Q: The target is a tRNA-uridine aminocarboxypropyltransferase from the Alteromonas/Salinimonas group, possibly a single domain of it.

Target sequence: MRVYCKTCGYPQTTCLCAHIDSREAPASVLILQHHREVGHAKNTARLITLGLSNATVAAGKTREDFSHVESKVDVQSSALIYPGEKSQPIESAAFTSNVPKTLVFIDGSWRQAFALYSQLPWLSALPQWCFNHAPDSNYTIRHTSQPKSLSTLEAVAYSLKTGYGFDSDPLLALQTAMQNSWQGPAHHRR

Starting design, a 64-residue minibinder: GFSEESMELFLELLEMSDDELEEAVSNLSEEEKRINREILEEKMEEQGAEVSEDAIFFYRLLSQ

Predicted starting complex, target first:
């Protein structure tokens, strides 16, 4: 049985506390976590809450599970980061000229994220933003040039940097530290 | 376009693990597979996403 650090929640042998540089983000960050993602060791939602003092995670399956955060999300000052037909590129002047006070992200695979989006009709009422959003042809070009989808942490980091000019390097460094602890030195292969 | 019953099944399939999904899809009729594949295609196009390996996995199962 592994012993876990009480502060960061990772195994004591791979404790991440030395890598945490907690900052207040320029917008509140709300992570809606699909219930099947809860407790996965490689999930980045915990890292986000360790790196950002104003980030929260709510996990669930049904609308009732999220009722406590639904009441906190104001349509006039909140936005959803979610790729879709309604989404505008976060890189556009439309975003930066009137930045939201709260950013909402969905944590899960494509199926899980779509299922949550479908279960939470109040998400479709929010202004929606994506990364480099464009007509379908631009999306195809980016796909061929990218090896992997962004993690939830990377999506948060990019949104805060691009939309608000926030220094998200400490958050990304925390993810790198966590990934390095998973891979381990070569002499620890087992 | 799609019936309430068809959308309810689609959303139920979305909630499954990969192993559960493989088993559930293997028990669908050819008509059910076709309907769910059509829903998936529409939703992927609507999102402008091409997209994730997760969506491609699901699409492949529905196409067998």
């Amino acid at each position: 049985m592994r012993v876990y650090c009480k502060t960061c929640g990772y195994p004591q042998t791979t404790c991440l506390c030395a890598h945490i540089d907690s900052r207040e983000a320029p917008a509140s960050v709300l992570i809606l976590q699909h219930h099947r993602e809860v407790g996965h060791a490689k999930n980045t939602a915990r890292l986000i809450t360790l790196g950002l003092s104003n980030a929260t995670v709510a996990a669930g399956k049904t609308r009732e599970d999220f009722s406590h955060v639904e009441s906190k999300v104001d349509v006039q000052s909140s936005a959803l980061i979610y790729p879709g037909e309604k989404s505008q590129p976060i890189e556009s002047a439309a975003f930066t000229s009137n930045v939201p006070k709260t950013l909402v992200f969905i944590d899960g695979s494509w199926r899980q994220a779509f299922a949550l989006y479908s279960q939470l009709p109040w998400l479709s009422a929010l202004p929606q933003w994506c990364f480099n959003h464009a007509p379908d042809s631009n999306y195809t070009i980016r796909h061929t040039s990218q090896p992997k989808s962004l993690s939830t942490l990377e999506a948060v980091a990019y949104s805060l940097k691009t939309g608000y000019g926030f220094d998200s390097d400490p958050l990304l460094a925390l993810q790198t530290a966590m990934q390095n602890s998973w891979q381990g030195p070569a002499h620890h292969r087992r | 376009g799609f019936s309430e019953e068809s959308m309810e099944l689609f959303l139920e399939l979305l909630e499954m693990s990969d192993d559960e999904l493989e088993e559930a899809v293997s028990n669908l009729s050819e008509e059910e597979k076709r309907i769910n594949r059509e829903i998936l295609e529409e939703k992927m196009e609507e999102q402008g996403a091409e997209v994730s390996e997760d969506a491609i996995f699901f699409y492949r199962l529905l196409s067998q």

How does this design sit?

A: Every structure and binding effect here is computed, not measured. The binder gathers around a target helix carrying W110, R111 and F114. Binder L40, M44, S52 and A55 lie against W110, while F10, L14 and K43 meet F114. Target R111 rests against binder L14, L21 and F58 and forms salt bridges with D18 and D54. At the edges, binder Q47 hydrogen-bonds to target Y82 and W110, and binder E15 to H34 and H35.

Q: What does A49P do, in the binder loop after helix 3?

A: Predicted affinity is lower. A49 has no steady target contact, and the mutant cannot be placed with confidence. Proline restricts the backbone, so it may disturb the shape of the loop.

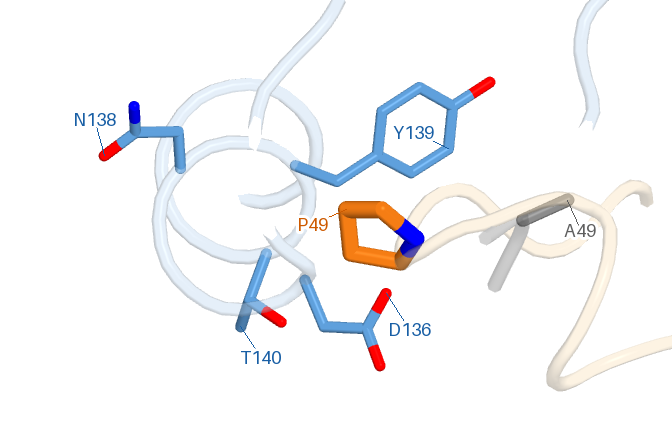
A49P laid onto the parent's pose near target D136, N138, Y139 and T140, with the old side chain gray, the new one orange and target residues blue. Throughout, dashed lines are the polar contacts of just the one model drawn; the text goes by what most predictions agree on, which may be fewer bonds.

Q: And S52I, in the same loop?

A: That is a predicted gain, and it becomes the parent sequence. Serine rests on target W110, whereas isoleucine only grazes W110 and Q146. Elsewhere, binder K43 and A49 now reach W110, and L11 reaches F114. The benefit may come from how the neighbors settle.

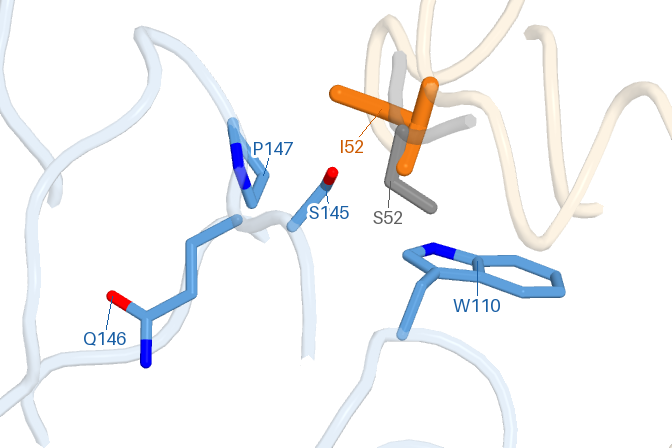
S52I with target W110, S145, Q146 and P147.

Q: What about Q47A, in helix 3?

A: It ranks far worse. The glutamine hydrogen-bonds to target Y82 and W110 and lies against Y82 and P83. Alanine has neither the reach nor the amide for this, which plausibly explains why no reliable pose emerges.

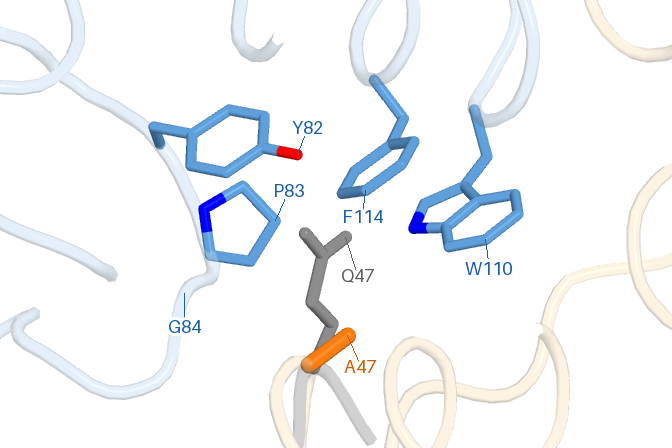
Q47A with target Y82, P83, G84, W110 and F114.

Q: How does E20L, in helix 2, fare with E53P, in helix 4?

A: The pair brings a large predicted loss. Binder E20 has a salt bridge to target R36, while E53 only brushes S145. The mutant's placement is uncertain. Leucine removes a charge pair and proline may alter the helix, but their effects cannot be separated.

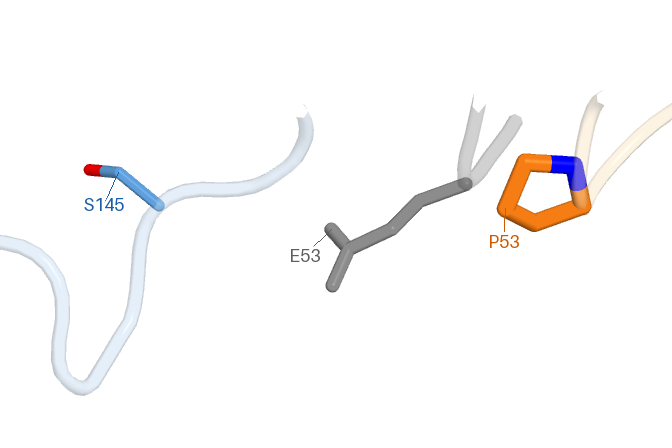
E53P with target S145.

Q: What happens with A49I?

A: It scores far below the parent sequence, and no dependable binding mode appears. In this parent, binder A49 sits against target W110. Since proline also does poorly, the loop may need a small residue here.

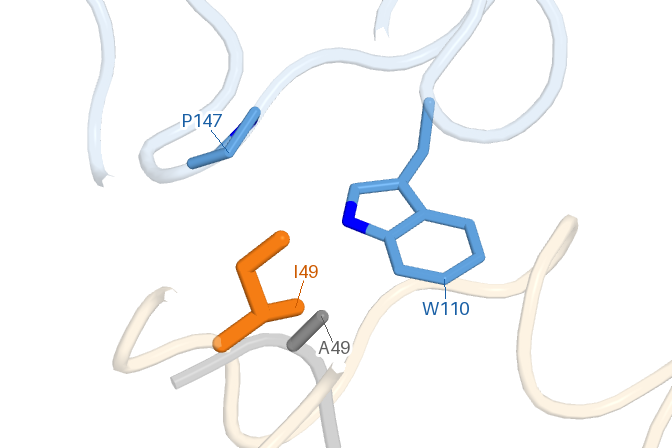
A49I laid onto the parent's pose, with target W110 and P147.

Q: And K43F, in helix 3?

A: The predicted effect is strongly negative. Phenylalanine touches target W110 and F114, just as lysine does. Binder Q47 gains contact with W110 but stops resting on Y82, L11 leaves F114, and D54 loses its hydrogen bond to the W110 backbone. A rigid ring may displace neighbors that a flexible lysine accommodates.

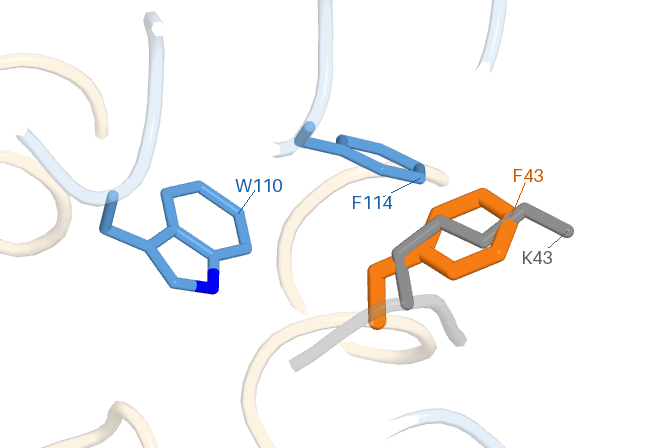
K43F with target W110 and F114.

Q: What of M16I, in the loop after helix 1, with F57N, in helix 4?

A: The mutant ranks worse. Position 16 keeps its backbone hydrogen bond to target R111, while position 57 loses its light touch on that arginine. Binder L13 and L14 gain backbone bonds to R111, but two salt bridges go: binder D54 to R111 and binder E20 to R36. Those losses may matter, though neither substitution can be singled out.

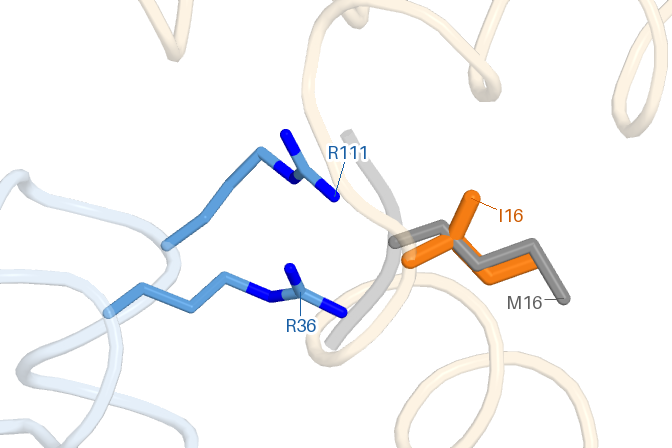
M16I with target R36 and R111.

Q: How does L14I do, in helix 1?

A: Predicted affinity is higher, so it joins S52I in the parent sequence. Leucine contacts target R111, F114 and A115, while isoleucine contacts W110, R111 and F114. Binder Q47 also settles against W110, and E46 stops pressing on the like-charged target E85. Branching nearer the backbone seems to suit this aromatic patch.

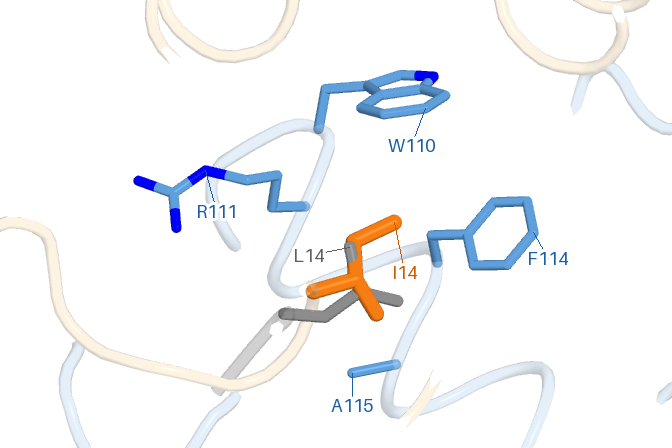
L14I with target W110, R111, F114 and A115.

Q: And its neighbor, with E15Y?

A: It scores far below the parent sequence. Here binder E15 makes a backbone hydrogen bond with target R36 and lies against A115. With tyrosine, the pose becomes doubtful. A bulky, neutral ring probably fits poorly near the target's basic R36 and K61.

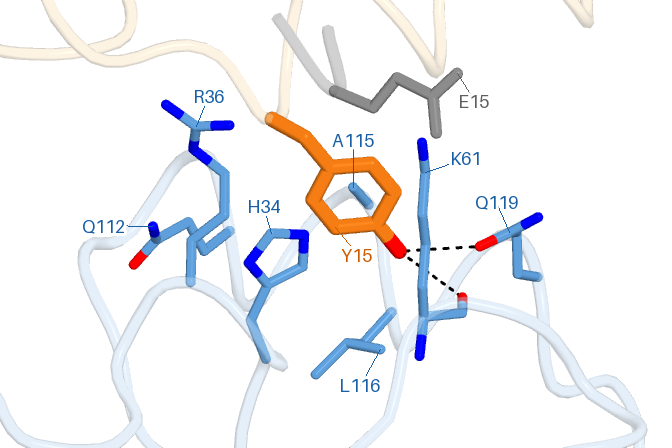
E15Y with target H34, R36, K61, Q112, A115, L116 and Q119.

Q: What about E15D together with I52D?

A: They give a predicted gain, and both enter the parent sequence. Binder D15 keeps the glutamate's contacts, adding hydrogen bonds to target H34 and Q119 and a salt bridge to R36. Binder D52 rests on W110, where isoleucine only skims W110, Q146 and S149. The shorter acid at 15 may place its charge better, but neither substitution is assessed alone.

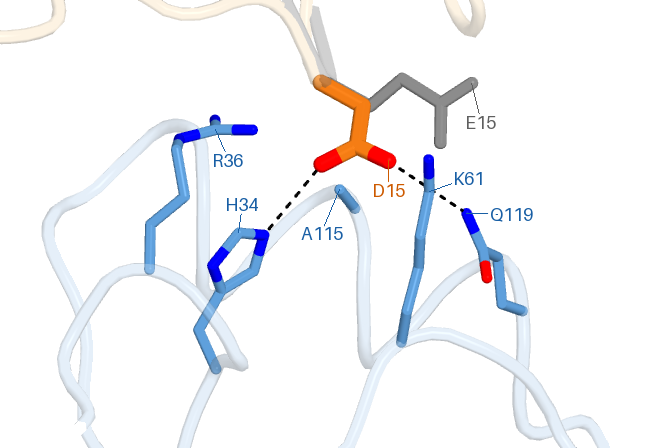
E15D with target H34, R36, K61, A115 and Q119.

Q: What does V51G do, in the loop before helix 4?

A: Predicted affinity is essentially unchanged, and the parent sequence stays. Valine and glycine both make only glancing contact with target Q146, so this side chain appears to contribute little.

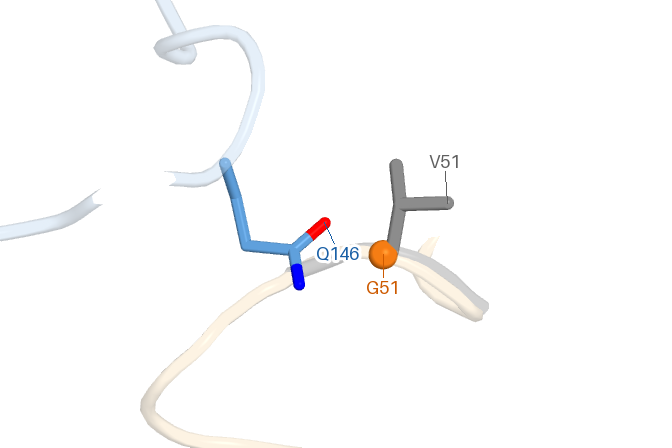
V51G with target Q146.

Q: And L21Q, in helix 2?

A: The predicted loss is large. Leucine lies against target R111, and the glutamine mutant has no trustworthy pose. Arginine has a hydrocarbon stem beneath its charged tip, which may favor a nonpolar neighbor.

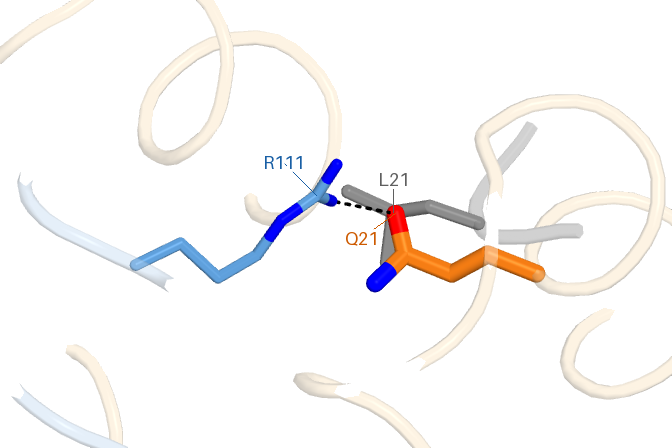
L21Q with target R111.

Q: How does L40Y fare, in helix 3?

A: It ranks far worse. Leucine rests on target W110, but tyrosine finds no lasting contact. Binder I14 also leaves W110, D15 leaves A115, and M16 loses a backbone bond to R36. New salt bridges from binder D15 to K61 and E20 to R36 do not compensate. The ring may be too large for this spot.

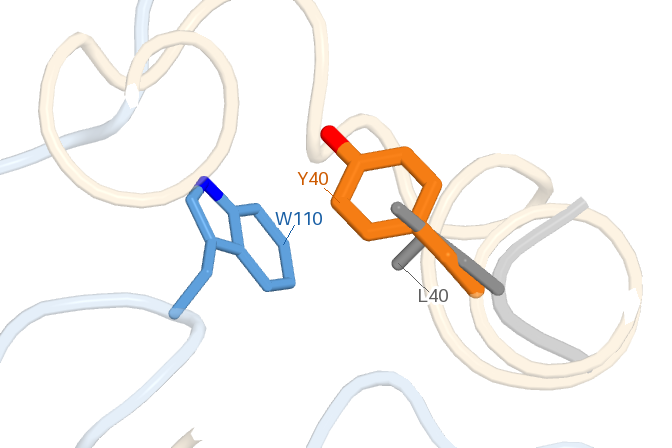
L40Y with target W110.

Q: And L40F with Q47M?

A: Predicted affinity is much lower. Both new side chains touch target W110, but methionine loses glutamine's hydrogen bonds to Y82 and W110 and its packing against Y82 and P83. Binder I14 again leaves W110, and L11 shifts from F114 to S118. Crowding at 40 and lost polar bonds at 47 both fit the earlier mutants, so either could be responsible.

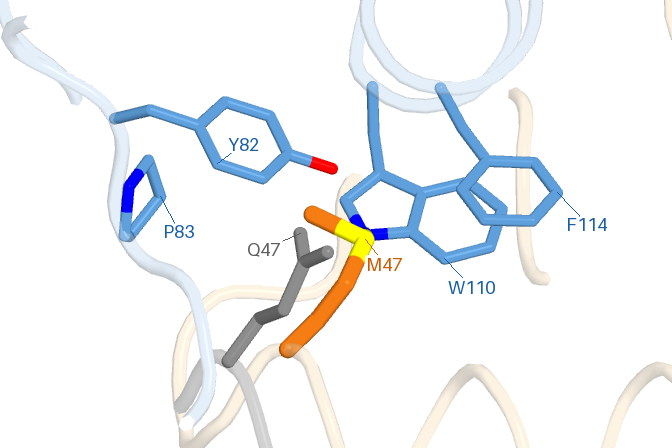
Q47M with target Y82, P83, W110 and F114.

Q: What happens with L21E?

A: The predicted effect is strongly negative. Glutamate keeps leucine's contact with target R111 and adds a salt bridge to it, while binder M16 loses its backbone bond to R36. Taken with L21Q, this suggests that the position needs a hydrophobic side chain, perhaps also to support the binder's own fold.

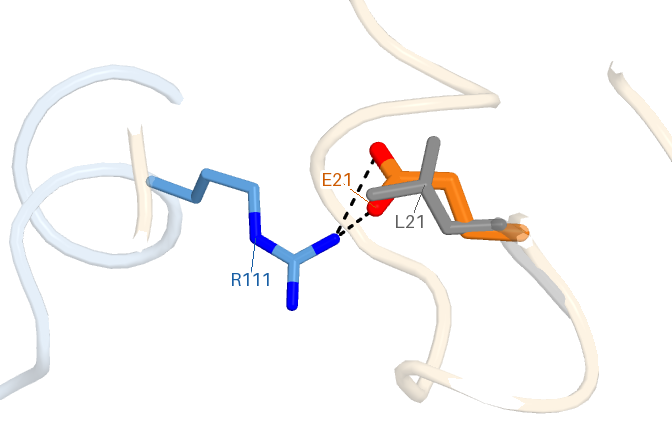
L21E with target R111.

Q: Which design comes out best overall?

A: The one carrying L14I, E15D and S52D, the last reached by way of isoleucine. It ranks far better than the start, and its predicted interface is confident.

Final sequence: GFSEESMELFLELIDMSDDELEEAVSNLSEEEKRINREILEEKMEEQGAEVDEDAIFFYRLLSQ

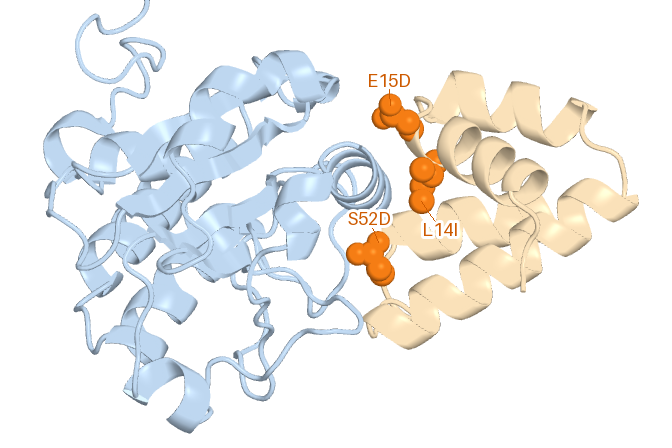
The whole final complex, with the target pale blue, the binder pale orange and side chains that differ from the start as orange spheres.

Q: What does this target want from a binder?

A: The predictions favor a close-fitting surface around target W110, R111 and F114. That means isoleucine at binder position 14, leucine at 21 and 40, flexible lysine at 43 and small alanine at 49, with F10, L11, M44, A55 and F58 completing the patch.

They also favor precise polar partners: binder Q47 for target Y82 and W110, binder D18 and D54 for R111, and binder D15 for H34, R36 and Q119. The support for D15 is shared with D52, while position 51 tolerates glycine.

They disfavor aromatic rings at 15, 40 and 43, proline or isoleucine at 49, loss of the amide at 47, and polar residues at 21, even one that adds a salt bridge.